Researcher: This site on the CRISPR-associated endonuclease Cas1 is mostly helical, with charged side chains lying beside greasy ones. How does an antibody Fv meet both kinds of chemistry?

The target is: MTARRMYALRLGEVLPHRDLNVLRGIEGARMKEAYALWANRIGIEWRGRCYDRANPNAADLPNQALNHAASAVEAAAAIAVTATSTIPQLGFIHEDAGHSFVLDIADLYRDAVIIPCAFKAARRIHEHPGENIERTTRRLTGKVLSDQNVIPEMIERIKALIEGHD

The starting Fv is: VH: QVQLVQSGAEVKKPGASVKVSCKASGYGFSIYAIHWVRQAPGQGLEWMGYIDLGDQFIKYNEKFKGKATMTSDTSASTAYMELSSLRSDDTAVYYCARPSGIEEALEYWGQGTTVTVSS VL: DIVMTQSPSTLSASVGDRVTITCKASQSVHKFLAWYQQKPGKAPKLLISDASMLQSGVPSRFSGSGSGTEFTLTISSLQPDDFATYFCQQYFKPPYTFGQGTKLEIK

The predicted pose of the binder on its target:
């Protein structure tokens, strides 16, 4: 139930399939397409995931930025989960909301926050090579999280999931 | 609610410059791009460029490089476009616009600023 | 530059008619296509984003379809308020070019 609802929220559509493996396949294909399209629109070079074990991610600024943006959004999700644990009607979330639930909440913002902020940070470093990719990414992501009220929105989404739980 | 309010109409002589303002309200100004679009009398819409306030990136349509300069003042929630070395063919309505969310379809538009360049 | 070509340039129609305006891109823009309505002396109004996503407050008689290089805007039953100029715009790759416009006139 919860996993199917999370995939429905990520995909933004009514899902005709009940097989969780099909849902995971749809999400994987959408993620690859989203990276390529965002890279083109923002104007950065994107080579996909790097499997170079000798030099993983050292020369790939977009992948480094994705990790930093994801960490910032995960921290926001942890705050939202904690905030819902202090609401009396939602107190059980603290017991059910492990680390994987925090990651699932953060993942709802992959296309809206994580990818755009990371790829803009990589673009910024290309324009300003003296700046630090981690600091730049965290700054851009933090502005979006604040200005779009992402934490309050996460809280409302968590409340909606619980209202569907008996 | 999102509003973009532009500065008033301008009449200029050839060779002068003009700076059009676009004041934003109702949203977090510093994470969206502001686009500029012109429309000459009786003509279609022409995209001039944008300033992305999130990372301070500016993209000009090459056609307007050297003619247009886009800037912003985040503390005033205002974007600016300056047109230099005005000629009569710069006579147009100039719009600012903001995309919906981080998407680039232009959902919110200013009312337009008419710039008239006459000899 | 991606060239956006609209057809027809002018369309005469009566209230109640179904009308279709087409927009062709010189290369694929995927789904990144918007439709705007503009009345004289007014700013453009966004009708449709992502080729087919109807904007809030836009009447359901408007619809968009297509992807890649060919797109259509359809008005299923023309109303008096719909006589205006319509523009498509691609936002896949800068410069974010507009079509030249289609003027929809009362017959």
């Amino acid at each position: 139930m919860t996993a199917r609802r999370m995939y429905a929220l990520r995909l933004g559509e009514v899902l005709p399939h009940r097989d969780l493996n099909v849902l995971r396949g749809i999400e994987g294909a959408r993620m690859k397409e989203a990276y390529a399209l965002w890279a083109n629109r923002i104007g950065i070079e994107w080579r996909g995931r790097c499997y170079d074990r000798a030099n993983p991610n050292a020369a790939d600024l977009p992948n480094q930025a994705l990790n930093h943006a994801a960490s910032a959004v995960e921290a926001a999700a942890a705050i939202a989960v904690t905030a819902t644990s202090t609401i009396p009607q939602l107190g059980f979330i603290h017991e059910d909301a492990g680390h994987s639930f925090v990651l699932d909440i953060a993942d709802l913002y992959r296309d809206a926050v994580i990818i755009p902020c990371a790829f803009k940070a990589a673009r910024r470093i290309h324009e300003h090579p003296g700046e630090n990719i981690e600091r730049t990414t965290r700054r851009l992501t933090g502005k979006v999280l604040s200005d779009q009220n992402v934490i309050p929105e996460m809280i409302e989404r968590i409340k909606a999931l619980i209202e569907g739980h008996d | 609610q999102v509003q973009l309010v532009q500065s008033g109409a301008e009449v200029k002589k050839p060779g002068a410059s003009v700076k059009v303002s676009c004041k934003a309200s109702g949203y977090g100004f510093s994470i969206y791009a502001i686009h500029w679009v012109r429309q000459a009398p009786g003509q279609g819409l022409e995209w001039m460029g944008y300033i992305d306030l999130g990372d301070q990136f500016i993209k000009y349509n090459e056609k307007f490089k050297g003619k247009a300069t886009m800037t912003s003042d985040t503390s005033a929630s205002t974007a600016y476009m300056e047109l230099s070395s005005l000629r009569s063919d710069d006579t147009a309505v100039y719009y600012c616009a903001r995309p919906s969310g981080i998407e680039e379809a232009l959902e919110y538009w200013g009312q337009g600023t008419t710039v008239t360049v006459s000899s | 530059d991606i060239v956006m070509t609209q057809s027809p340039s002018t369309l005469s129609a009566s209230v109640g008619d179904r009308v279709t305006i087409t927009c062709k891109a010189s290369q694929s823009v995927h789904k990144f296509l918007a439709w705007y309505q503009q009345k004289p002396g007014k700013a453009p109004k966004l009708l449709i984003s992502d080729a087919s996503m109807l904007q809030s407050g836009v009447p359901s008689r408007f619809s968009g379809s297509g992807s890649g290089t060919e797109f259509t805007l359809t008005i299923s039953s023309l109303q008096p308020d719909d006589f205006a100029t319509y523009f498509c715009q691609q936002y896949f790759k800068p410069p974010y070019t507009f079509g030249q416009g289609t003027k929809l006139e009362i017959k």

Modeller: We can compare each variant with the baseline, the best design so far. All structures and outcomes here are predictions, not experimental results. H: and L: mark the binder's heavy and light chains, and target residues have no prefix. Numbering runs sequentially along each chain.

Researcher: H:I102, in CDR-H3, rests against W38 and P116. Is H:I102Y favourable or unfavourable for binding?

Modeller: Strongly unfavourable, by prediction. No reliable pose emerges, so I can only infer that tyrosine's flat, hydroxyl-tipped ring suits this spot less than isoleucine does. The baseline stands.

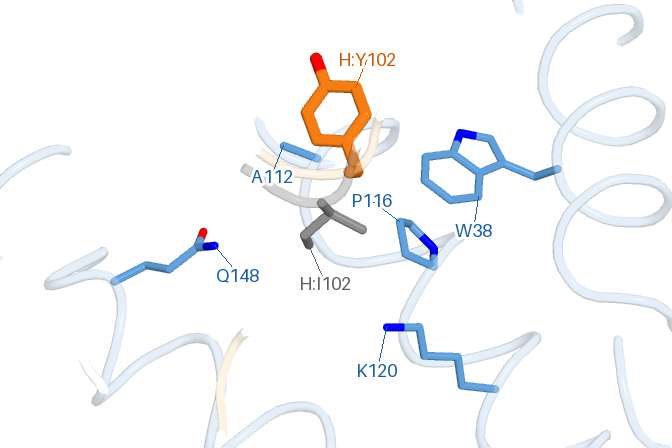
H:I102Y overlaid on the earlier pose near W38 and P116, with the old side chain gray, the new orange and target residues blue. The close-ups each come from a single predicted structure, whose polar contacts are dashed; the description keeps to bonds found in a majority of the models.

Researcher: L:F32 touches L37 and R41, and L:F92 touches L37 and N40. Does L:F32Y with L:F92L strengthen, weaken or preserve binding?

Modeller: Strengthens, by this estimate, and both enter the baseline. Each new residue lies against L37 and R41, and L:L92 adds a backbone hydrogen bond to R41. Elsewhere, H:I31 gains a backbone hydrogen bond to K120 and H:Y32 bonds to D147, though some heavy-chain packing goes. The new bonds may explain the gain, but neither change can claim it alone.

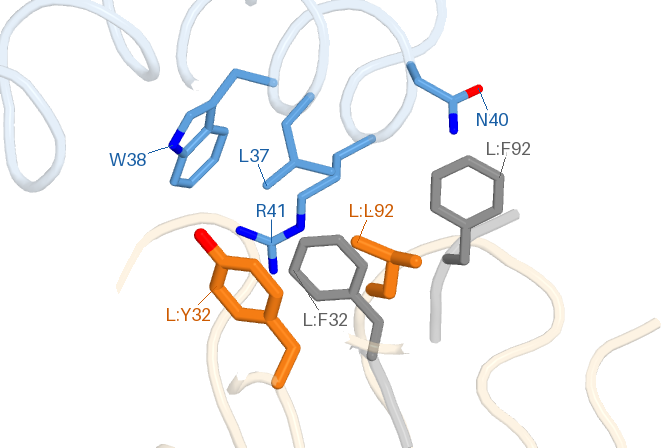
L:F32Y and L:F92L beside L37, W38, N40 and R41.

Researcher: In CDR-H2, H:D52 forms salt bridges with K120 and R123, and H:F57 leans on R123. What is the impact of H:D52E with H:F57Y?

Modeller: Predicted binding strength decreases, so neither is kept. H:E52 retains the bridges and H:Y57 reaches E127 too, but H:I31 trades K120, K143 and D147 for L140 and V144. Perhaps the longer acid shifts the neighbouring loop.

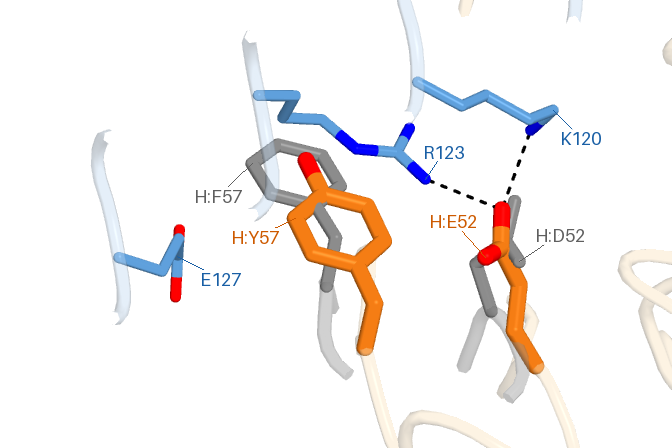
H:D52E and H:F57Y with K120, R123 and E127.

Researcher: H:G28 only grazes D147, as H:G101 does Q148. Would H:G28E with H:G101D make the binder better?

Modeller: Probably not; it looks far worse and cannot be placed with confidence. The acids may be repelled by D147, or either loop may need glycine's flexibility.

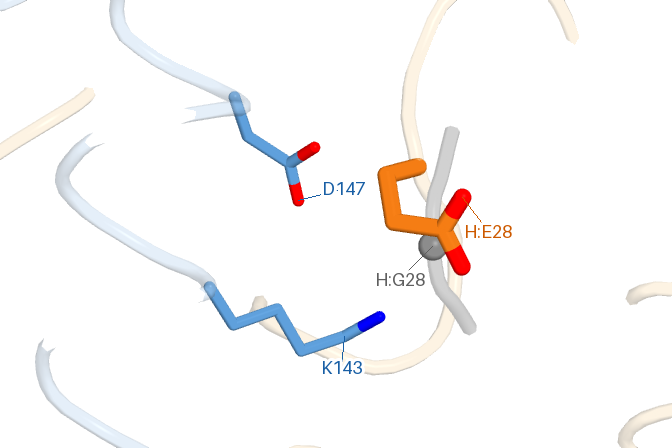
H:G28E near K143 and D147.

Researcher: H:G54 brushes K120 and R124, while H:I102 now sits against P116 and K120. Should H:G54R with H:I102P bind worse than the baseline?

Modeller: Yes, far worse in the prediction, with no dependable pose. Arginine brings positive charge toward a basic patch, and proline restricts the loop backbone; either could be responsible.

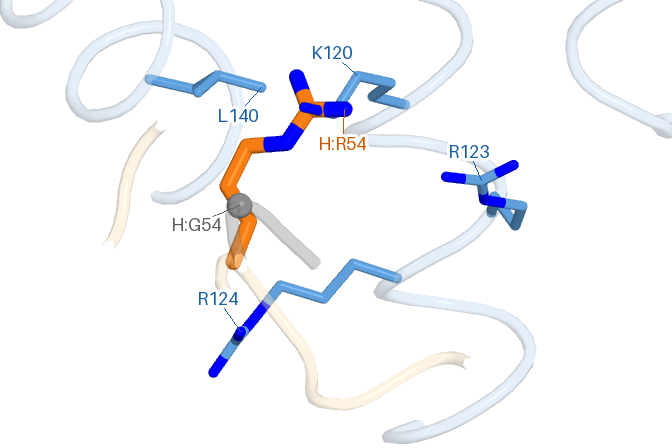
H:G54R overlaid on the earlier pose among K120, R123, R124 and L140.

Researcher: H:F57 contacts R123. H:E103 lies against W38 and I42, with a backbone hydrogen bond to R41. Is the binder improved by H:F57P with H:E103D?

Modeller: It appears not; computed binding worsens sharply. The geometry is uncertain, but proline might distort CDR-H2, and the shorter aspartate offers W38 and I42 less hydrocarbon.

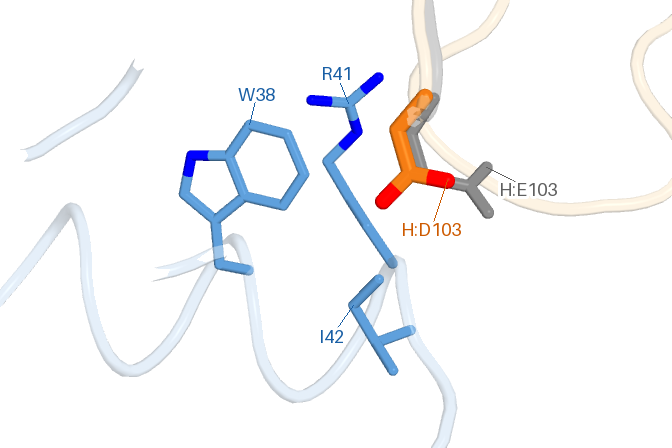
H:E103D overlaid on the earlier pose beside W38, R41 and I42.

Researcher: Take H:G54D with H:E103L, replacing the glycine that skims K120 and R124 and the glutamate against W38 and I42. Favourable or unfavourable?

Modeller: Favourable, as modelled, and both join the baseline. H:D54 makes a salt bridge and a backbone hydrogen bond with R124. H:L103 nestles against W38, R41 and I42, keeping the backbone bond to R41. An acid now faces basic residues and a hydrocarbon faces greasy ones, which plausibly helps, though their shares cannot be separated.

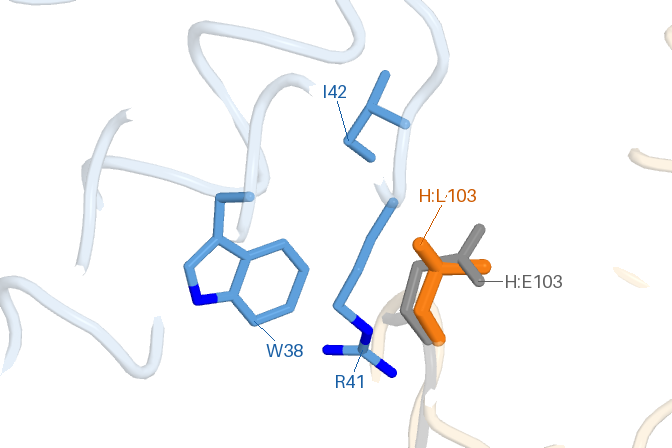
H:E103L with W38, R41 and I42.

Researcher: H:F57 still leans on R123. What is your best estimate of how H:F57N affects binding?

Modeller: Preserves it, by this estimate, and the baseline keeps phenylalanine. Asparagine also lies against R123, while nearby contacts reshuffle. That suggests the aromatic ring is dispensable.

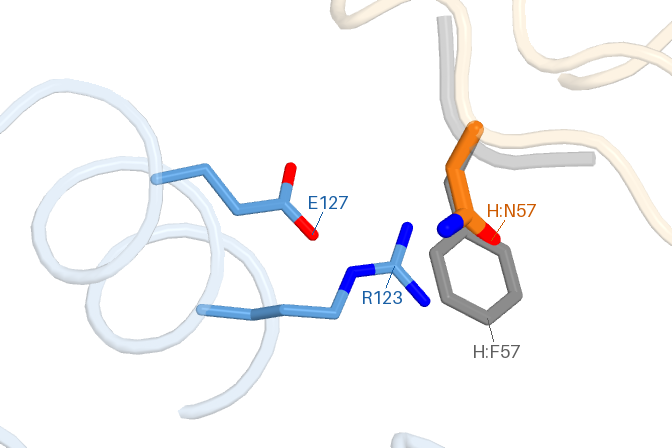
H:F57N beside R123 and E127.

Researcher: H:S30 hardly reaches K143, and H:I102 contacts P116, C117 and K120. How does H:S30W with H:I102W affect binding strength?

Modeller: It is predicted to decrease, so both are dropped. Yet H:W30 settles against K143, and H:W102 keeps isoleucine's partners while adding L140 and V144. These contacts don't explain the loss; a wider footprint need not be a better fit.

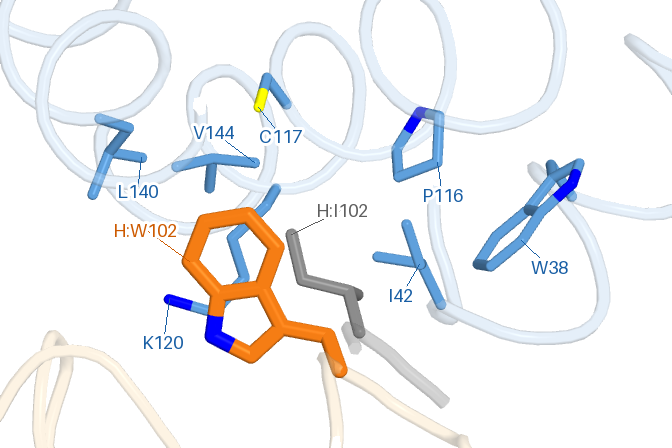
H:I102W among P116, C117, K120, L140 and V144.

Researcher: H:I102 has those same partners, and H:L103 covers W38, R41 and I42. Would H:I102Q with H:L103Y make a better binder?

Modeller: Probably not; it looks much worse. H:Y103 keeps leucine's contacts and adds K120, but H:Q102 merely skims W38, K120 and Q148, and H:Y32 lets go of D147 and Q148. Lost nonpolar packing at P116 and C117 is a plausible cause, though the added tyrosine may contribute.

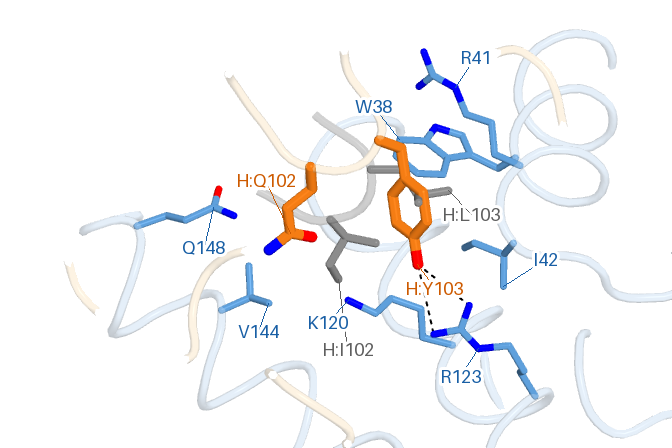
H:I102Q and H:L103Y with W38, R41, I42, K120 and Q148.

Researcher: H:D52 pairs with K120 and R123, while H:S100 scarcely meets Q148. Should the variant with H:D52T and H:S100T bind worse?

Modeller: Yes, it is expected to be far worse than the baseline, and no convincing pose appears. Threonine cannot form those salt bridges, which probably matters, although the extra methyl at H:100 is not tested separately.

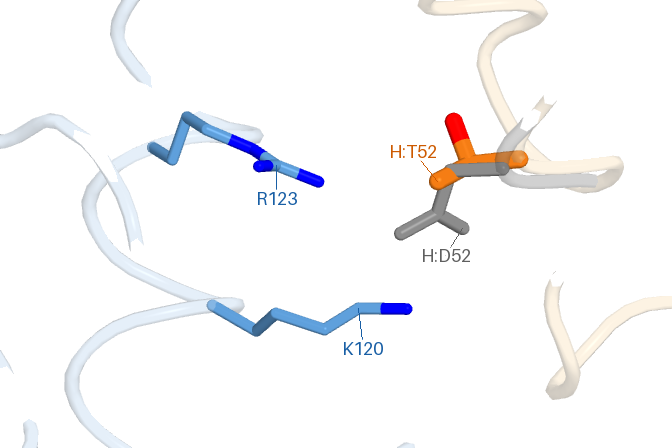
H:D52T overlaid on the earlier pose near K120 and R123.

Researcher: H:I31 touches K143 and D147 and has a backbone hydrogen bond to K120; H:L103 sits on W38, R41 and I42. Do H:I31Y and H:L103V together improve the binder?

Modeller: It appears not; predicted binding falls steeply. Without a trustworthy structure, I can only suggest that tyrosine crowds the helix bearing K143, or that valine falls short of leucine's partners.

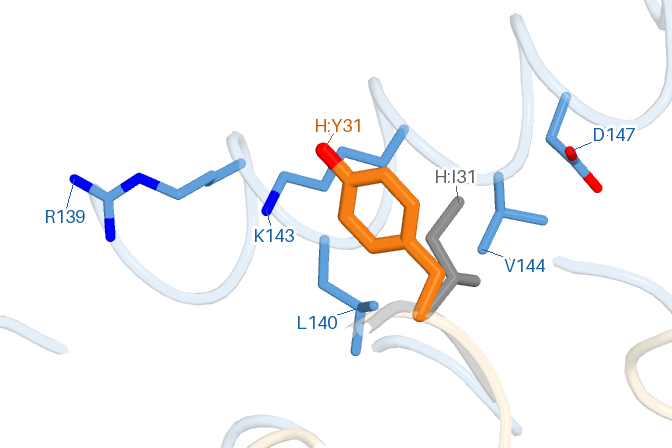
H:I31Y overlaid on the earlier pose beside L140, K143, V144 and D147.

Researcher: H:I31G removes that same side chain from K143 and D147. Is this favourable or unfavourable?

Modeller: Favourable, by prediction, and it enters the baseline. H:G31 makes backbone hydrogen bonds to D147 and Q148, while H:Y32 gives up its bonds to them and rests against Q148. H:D54 gains a salt bridge to K120, and H:D55 a backbone bond to R124. Shedding the side chain probably lets the loop backbone approach the helix.

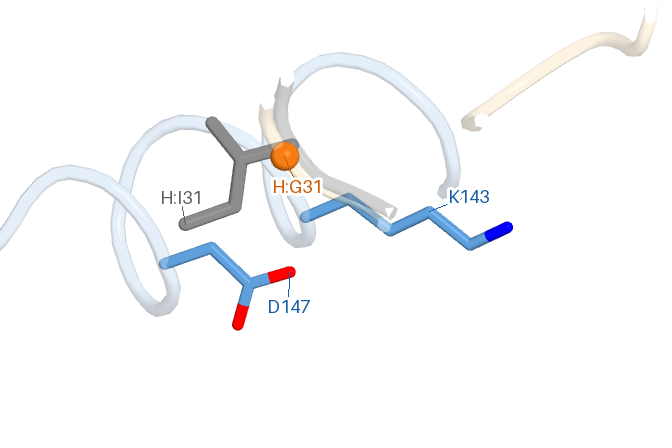
H:I31G near K143 and D147, with the old binder overlaid on the new pose.

Researcher: H:F57 now touches R123 and E127, and L:Y32 lies against L37 and R41. Does H:F57Y with L:Y32N strengthen, weaken or preserve binding?

Modeller: Weakens, by this estimate. H:Y57 keeps only R123, L:N32 just grazes R41, and H:G31 loses its backbone bonds, although H:D54 gains bridges to R124 and R139. Losing the ring over L37 may be the cost, but both variants containing H:F57Y fare worse, so it remains a suspect.

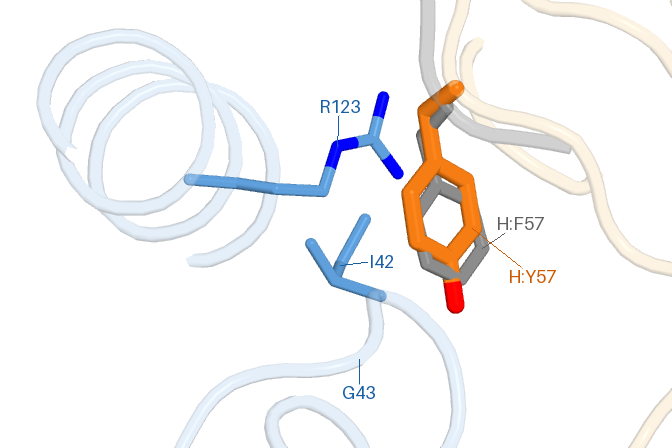
H:F57Y with I42, G43 and R123, the old binder overlaid on the new pose.

Researcher: Which design comes out best overall?

Modeller: The one carrying L:F32Y, L:F92L, H:G54D, H:E103L and H:I31G. It is predicted to bind far better than the start, with a confidently modelled interface.

Its sequence is: VH: QVQLVQSGAEVKKPGASVKVSCKASGYGFSGYAIHWVRQAPGQGLEWMGYIDLDDQFIKYNEKFKGKATMTSDTSASTAYMELSSLRSDDTAVYYCARPSGILEALEYWGQGTTVTVSS VL: DIVMTQSPSTLSASVGDRVTITCKASQSVHKYLAWYQQKPGKAPKLLISDASMLQSGVPSRFSGSGSGTEFTLTISSLQPDDFATYFCQQYLKPPYTFGQGTKLEIK

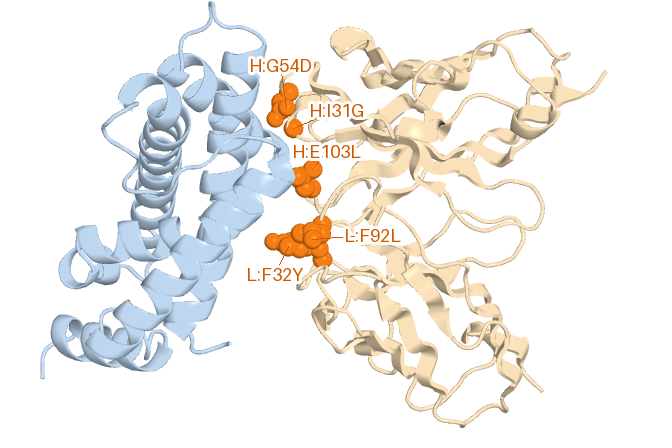
The whole final complex, with the target pale blue, the binder pale orange and side chains that differ from the start as orange spheres.

Researcher: So what does this target want from a binder?

Modeller: The predictions favour aspartates at H:52, H:54 and H:55, facing the basic patch of K120, R123 and R124. They favour aliphatic side chains in CDR-H3: isoleucine at H:102 against P116 and K120, and leucine at H:103 against W38, R41 and I42. Tyrosine at L:32 and leucine at L:92 together cover L37 and R41. Glycine suits H:31, beside D147 and Q148, while H:57 accepts phenylalanine or asparagine.

They argue most directly against tyrosine at H:102. The other warnings come from paired changes, so blame is less certain: avoid tryptophan or glutamine at H:102, replacing H:D52, shortening H:103 or L:32, enlarging H:31, arginine at H:54, acids at H:28 and H:101, and proline at H:57 or H:102.